Researcher: The target is a protein from Anthozoa, the corals and sea anemones, annotated as containing a P2X purinoreceptor 7 intracellular domain. The sequence may be just one domain of it.

Target: MDEIHENQLSEVLPYQFEPKPDQNSNCSEYFTDSESQSSSNEDIGMKAFEAANAWRLDSLKWCHCGNCAVHNKVIENFCCKEKSLEYDEYDSLLSQAEEAGHQCLTCLPEFAENMLSQTVLKIDVCRYLEENWPLGDEDIERTHKLYHLVAYQRCSRWIFQILGKKRRRPFSSCIYAKIRQQFASPDGLYYTF

Starting 63-residue minibinder: SEEKIEKAYNIIMDYDDLEEIKEQLEKAGVLDKEIIEEMMFFLEIFGENAYYFPYDIVVLVLN

Structure prediction before any mutation:
């Protein structure tokens, strides 16, 4: 029994011996750590994870921060207060928000200033356009899409600072909700500036 | 439409290697070559830093 799942909140896990005796037969895999070998075995674990958490798609009962939304994918439907139990980085930011009288880390001023500001994000977007993309007429639409990705990339650095090569650390629902609302559509007011 | 989006998202989630993702997207036959190239552009920018690739980005690229 060589399970490394002692940090069983999220980054653990291959599976099945899962103690969460009831809800998650192999759950300790909350599904945030995909550093192990990515084989088709992950498809089985992902299916079980989605089934165990499908109830999150039906309501916001799991939201305790007040800023979550229901997103289409189960893995995107976790509250920042749940993430804070799994990640010290979330706990630190959430503690700062609570000291300022807020219940959600997206209420911290640096979240809006760094992840929702087109002026700030444009600096990164322009760098990517110069290095990776010849510009043409269709590049205007791609530029709009880059604001989404840059916002996500900056948010990852804001929370975790250095990720290494681990994949699949989804954000809390409130983060997705704020970023998606801010950059909803090319026709949105934000994009027409 | 939604079926294409789900297929592409699942391929992106099922494979770790960018070239294998490209091959699987091509094999699936549900996306045009130009759309696959656009998807690979976004994946190359952000995929190697271990980011979860958000579902809305897949929707944006395919629409």
């Amino acid at each position: 029994m060589d399970e490394i799942h002692e940090n069983q909140l999220s980054e653990v896990l291959p599976y099945q011996f899962e103690p969460k005796p009831d809800q998650n037969s192999n759950c300790s895999e909350y599904f945030t750590d995909s550093e192990s070998q990515s084989s088709s075995n992950e498809d089985i674990g992902m299916k079980a994870f989605e089934a165990a958490n499908a109830w999150r798609l039906d309501s916001l009962k799991w939201c305790h921060c007040g800023n979550c939304a229901v997103h289409n994918k189960v893995i995107e439907n976790f509250c920042c207060k749940e993430k804070s139990l799994e990640y010290d980085e979330y706990d630190s930011l959430l503690s700062q928000a609570e000291e300022a009288g807020h219940q959600c880390l997206t209420c911290l001023p640096e979240f809006a200033e760094n992840m929702l500001s087109q002026t700030v994000l444009k600096i990164d977007v322009c760098r990517y356009l110069e290095e990776n993309w010849p510009l043409g007429d269709e590049d205007i639409e791609r530029t709009h899409k880059l604001y989404h990705l840059v916002a996500y990339q900056r948010c990852s650095r804001w929370i975790f600072q250095i990720l290494g090569k681990k994949r699949r650390r989804p954000f809390s629902s409130c983060i997705y909700a704020k970023i998606r609302q801010q950059f909803a559509s090319p026709d949105g007011l934000y994009y027409t500036f | 439409s939604e079926e294409k989006i789900e297929k592409a998202y699942n391929i992106i989630m099922d494979y770790d290697d960018l070239e294998e993702i490209k091959e699987q997207l091509e094999k699936a036959g549900v996306l045009d070559k130009e759309i696959i190239e656009e998807m690979m552009f976004f994946l190359e920018i952000f995929g190697e830093n271990a980011y979860y690739f958000p579902y809305d980005i897949v929707v944006l690229v395919l629409n």

What is the site like?

Modeller: It includes a helical face around the target's Y128, L149 and Q153, a basic loop from K165 to R169, and a patch around K73. All structures and outcomes here come from computation, with no experimental measurement.

Researcher: The first trial swaps D to E at position 16, in a binder loop. D16 forms a salt bridge with the target's R168.

Modeller: The swap is predicted to be tolerated, with no advantage, so the starting design remains the baseline. E16 only grazes the target's K166 and R168, suggesting the bridge is dispensable.

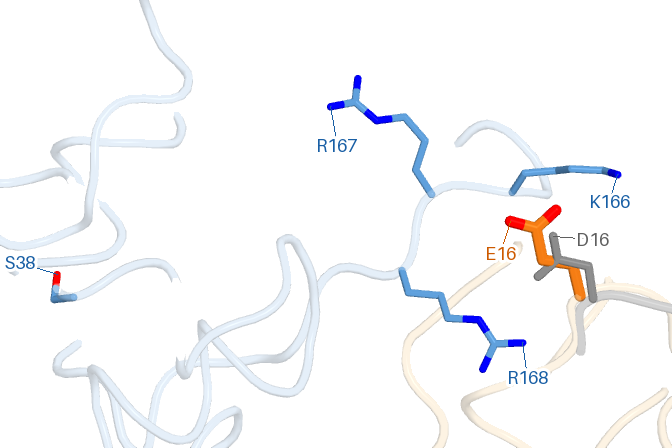
D to E at position 16 near target K166, R167 and R168, with the old side chain gray, the new one orange and target residues blue. Only one of the repeated predictions is pictured each time, with dashes for its possible hydrogen bonds; only those that persist from model to model count as bonds in the text.

Researcher: What about Y to F at position 15? This loop tyrosine brushes the target's R168.

Modeller: Computed binding holds level, and the baseline stays. F15 brushes R168 too, so the hydroxyl seems to add little.

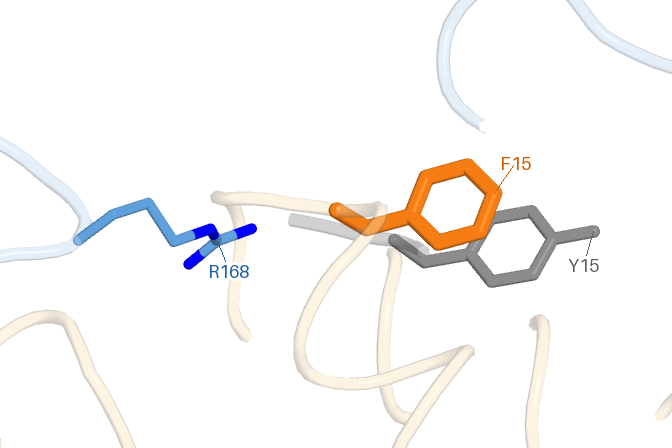
Y to F at position 15, with target R168.

Researcher: And E to Q at position 6, in helix 1? E6 makes a salt bridge with the target's K73.

Modeller: That is a predicted gain and becomes the baseline. Q6 only skims the target's M46, but the pose shifts: the binder's F46 picks up target L146, and its L60 picks up target L149. That added hydrophobic packing may outweigh the salt bridges lost.

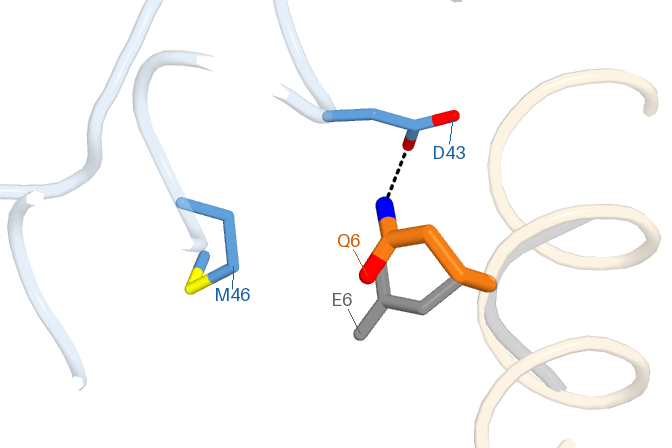
E to Q at position 6 near target D43 and M46, with the old binder laid onto the new pose.

Researcher: Take F to Y at position 46, in helix 3. F46 rests against the target's Y128, L146, L149, V150 and Q153.

Modeller: The predicted loss is large, and F46 stays. No reliable binding arrangement emerges. Probably this mostly nonpolar pocket cannot fit the hydroxyl or repay the cost of stripping its water.

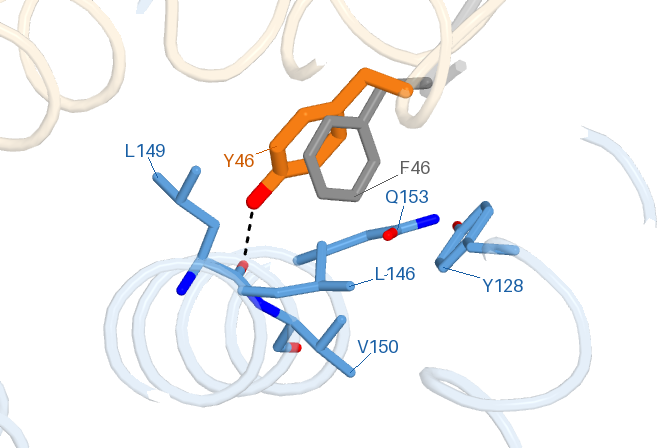
F to Y at position 46, with target Y128, L146, L149, V150 and Q153.

Researcher: How does M to N at position 13 fare? M13, in helix 1, lightly contacts the target's R167.

Modeller: Computed binding goes down, so the swap is dropped. N13 makes a backbone hydrogen bond to target R168, but the pose moves and the binder's F46 leaves target Y128, L146 and V150. The lost packing likely costs more than the bond returns.

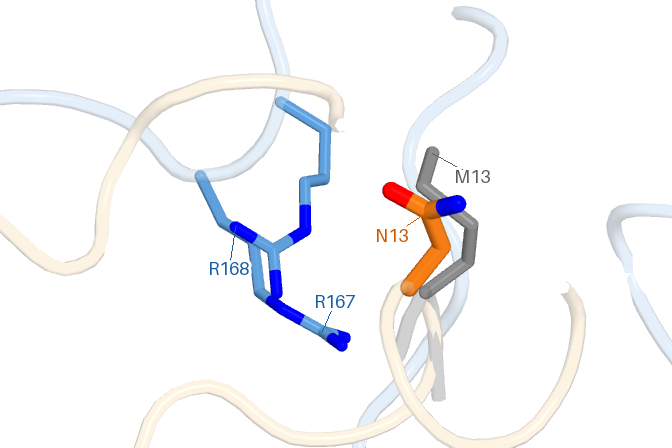
M to N at position 13 near target R167 and R168, with the old binder laid onto the new pose.

Researcher: Now L to T at position 60, in helix 4. L60 lies against the target's K145, H148, L149 and Y190.

Modeller: The prediction is essentially unchanged, and L60 is retained. The smaller threonine keeps only K145. In a shifted pose, the binder's I12, Y15 and D16 bond to target R168, which may compensate.

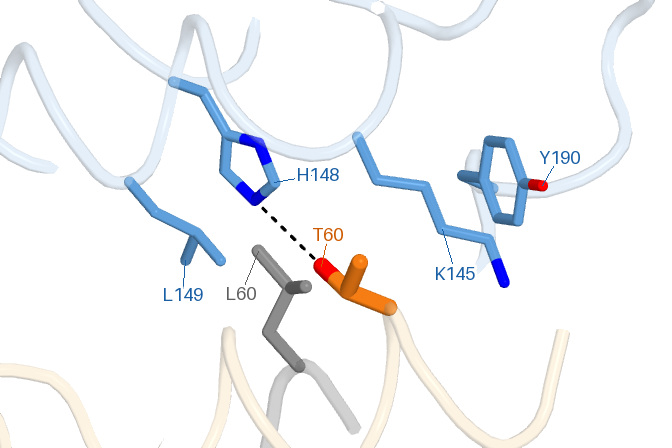
L to T at position 60, with target K145, H148, L149 and Y190.

Researcher: What of N to S at position 49? N49, in helix 4, hydrogen-bonds to the target's R157.

Modeller: It is predicted to be advantageous and joins the baseline. The pose adjusts, and S49 bonds to target Q153 instead. A shorter polar side chain may let the binder settle more comfortably against that helix.

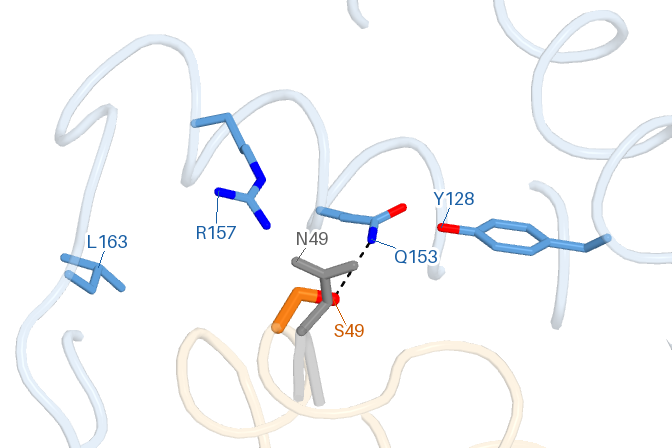
N to S at position 49, with target Y128, Q153, R157 and L163.

Researcher: Consider D to E at position 17, a loop residue with no lasting target contact.

Modeller: Computed binding goes up, and E17 is carried forward. It has no stable partner either, so its own contacts don't explain the result. The pose does shift, bringing the binder's Q6 and Y9 onto target K73 and the M13 backbone to target R168.

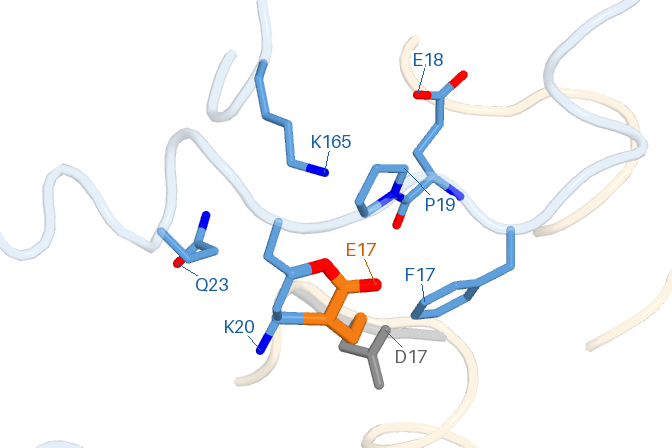
D to E at position 17 near target K20, Q23 and K165, with the old binder laid onto the new pose.

Researcher: This trial pairs Q to E at position 6 with P to A at position 54. Q6 now hydrogen-bonds to the target's K73, while P54, in helix 4, makes no consistent contact.

Modeller: Together they give a predicted gain, and both enter the baseline. E6 restores the salt bridge to K73, while A54 still has no regular partner. The charge pair may suit this pose, and alanine favors a helix more than proline does, but neither swap can be credited alone.

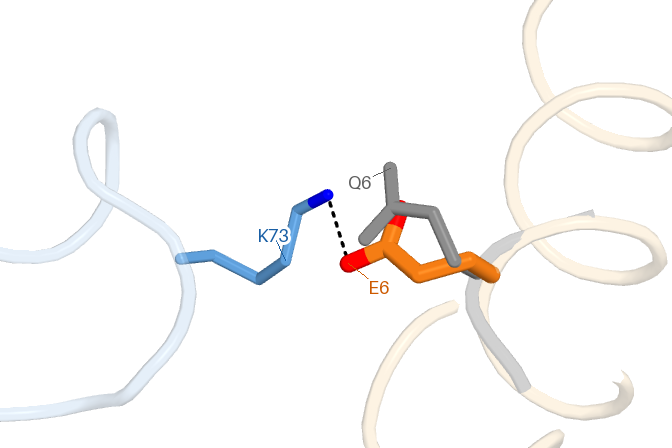
Q to E at position 6, with target K73.

Researcher: And F to M at position 41, in helix 3? F41 sits against the target's N132.

Modeller: This is predicted to be advantageous, so the baseline takes M41. It lies on target W133, while the binder's I45 gains target N132. A flexible methionine may fit beside the tryptophan more easily than a rigid ring does.

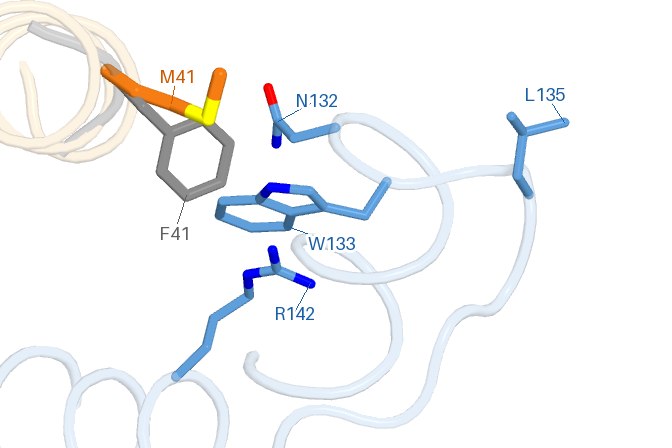
F to M at position 41, with target N132, W133, L135 and R142.

Researcher: What happens with V to I at position 61? V61 only just reaches the target's K145.

Modeller: Computed binding hardly moves, and V61 stays. Isoleucine makes the same glancing contact, so its extra carbon apparently finds nothing to fill.

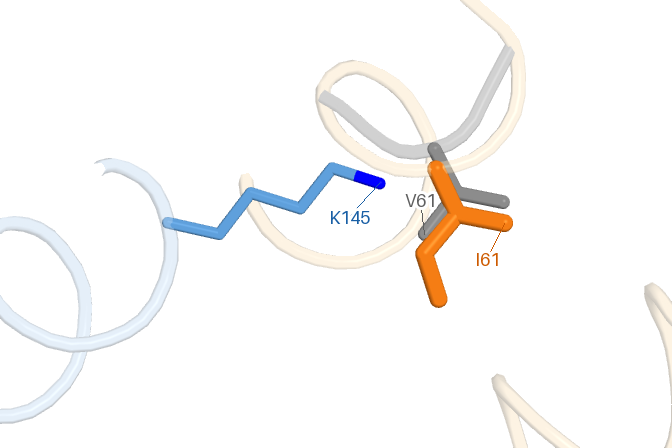
V to I at position 61, with target K145.

Researcher: Then there is E to I at position 6, where E6 is salt-bridged to the target's K73.

Modeller: A predicted loss follows, and the baseline keeps E6. Isoleucine finds no steady partner and cannot pair with lysine's charge. The bridge probably helps in this pose, though the earlier predicted gain with glutamine shows that its value depends on context.

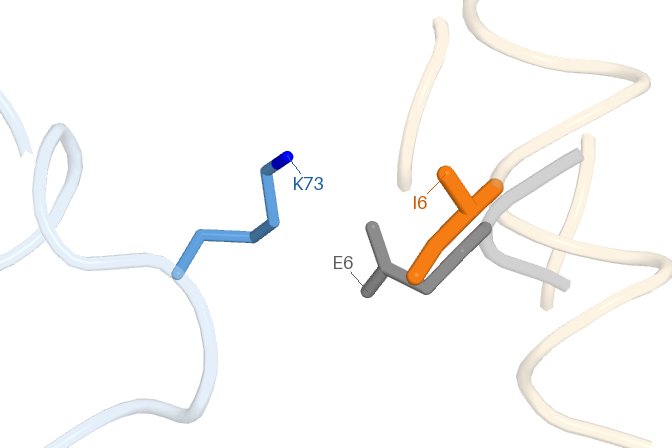
E to I at position 6, with target K73.

Researcher: How about I to L at position 45 with F to L at position 53? I45, in helix 3, contacts the target's Y128, N132 and W133. F53, in helix 4, contacts its L149, Y152 and Q153.

Modeller: The pair is predicted to be severely damaging, and neither is kept. L45 holds only Y128, and L53 loses Q153. Side-chain shape seems to matter beyond hydrophobicity, although the blame cannot be divided between them.

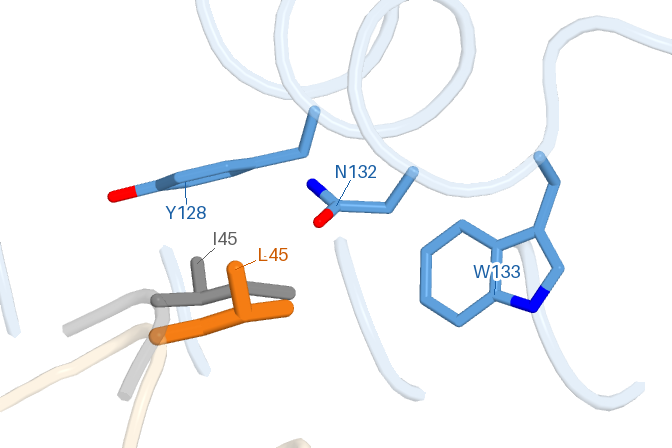
I to L at position 45, with target Y128, N132 and W133.

Researcher: And F to L at position 46? F46 again spans the target's Y128, L146, L149, V150 and Q153.

Modeller: Computed binding goes down, leaving the baseline as it is. Leucine keeps L149 and Q153, adding a backbone hydrogen bond to the latter, but misses the rest. Taken with the tyrosine result, this suggests a pocket that wants a full ring without a polar tip.

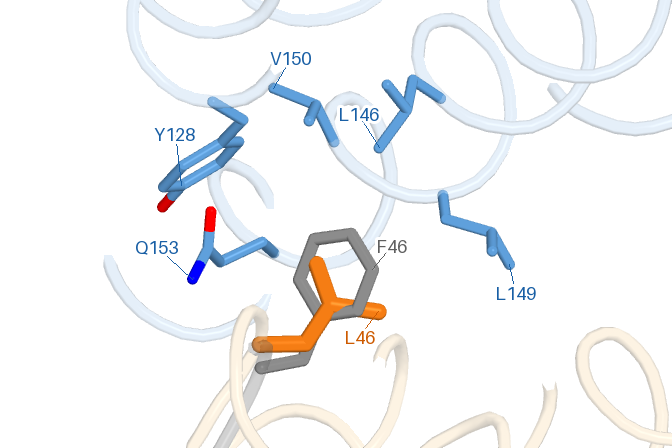
F to L at position 46, with target Y128, L146, L149, V150 and Q153.

Researcher: What does M to R at position 41 do? M41 leans on the target's W133.

Modeller: It is predicted to be neutral, so M41 remains. Arginine lies along N132 and W133 and hydrogen-bonds to the N132 backbone, while the binder's contacts with target K166 thin out. Like methionine it is long and flexible, which may count for more here than charge.

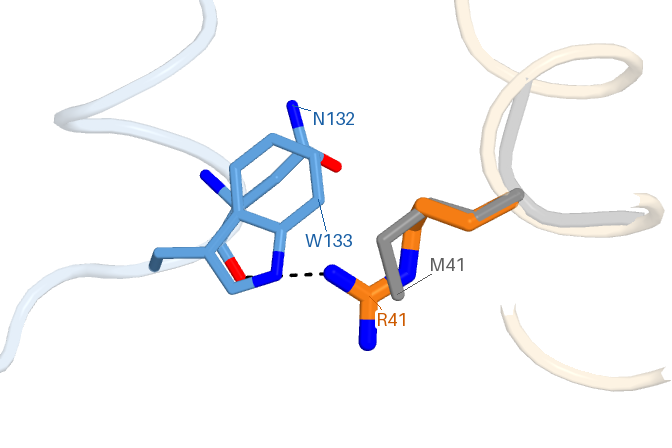
M to R at position 41, with target N132 and W133.

Researcher: Take Y to Q at position 15 together with I to V at position 45. Y15 has a backbone hydrogen bond to the target's K166, and I45 meets its Y128, N132 and W133.

Modeller: Computed binding goes down sharply, and both swaps are discarded. The binder has no trustworthy placement. Valine may be too short for that aromatic patch, but losing the ring at position 15 could also be responsible.

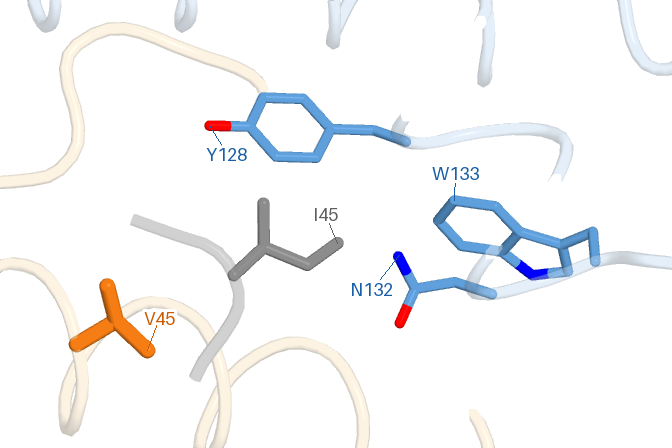
I to V at position 45 near target Y128, N132 and W133, with the variant laid onto the earlier design's pose.

Researcher: Which design comes out best overall?

Modeller: The baseline carrying D to E at position 17, F to M at position 41, N to S at position 49 and P to A at position 54, with position 6 back to E. It shows a large predicted gain over the start, and its interface is modelled with confidence.

Final design: SEEKIEKAYNIIMDYDELEEIKEQLEKAGVLDKEIIEEMMMFLEIFGESAYYFAYDIVVLVLN

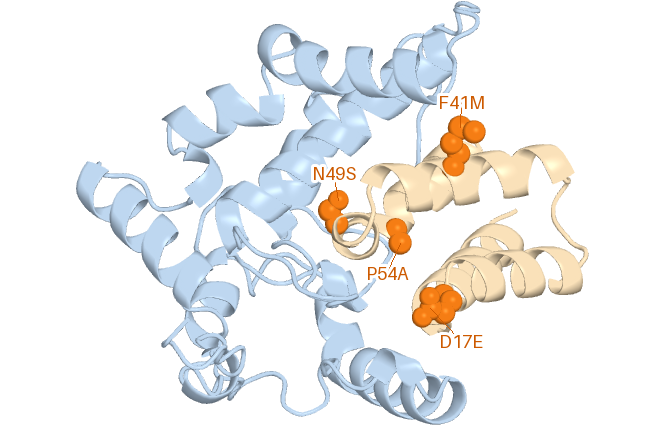
The whole final complex, with the target pale blue, the binder pale orange and the side chains that differ from the start as orange spheres.

Researcher: So what does this target want from a binder?

Modeller: The predictions favor a well-fitted hydrophobic core: phenylalanine at binder position 46 in the pocket around target L149, flanked by the binder's F42, I45 and F53. The evidence for I45 and F53 comes only from paired swaps. Around that core, they favor a long, flexible side chain at 41 against target W133, a small polar one at 49 beside target Q153 and, in the final pose, glutamate at 6 facing target K73. The binder's Y52 also packs broadly around target F160, and its D56 pairs with target R180, though no trial tests either.

The predictions argue against adding a hydroxyl or removing the ring at binder position 46, against asparagine at 13 and isoleucine at 6, and against either pair of swaps involving I45. Conservative changes at 15, 16 and 61 appear to offer little.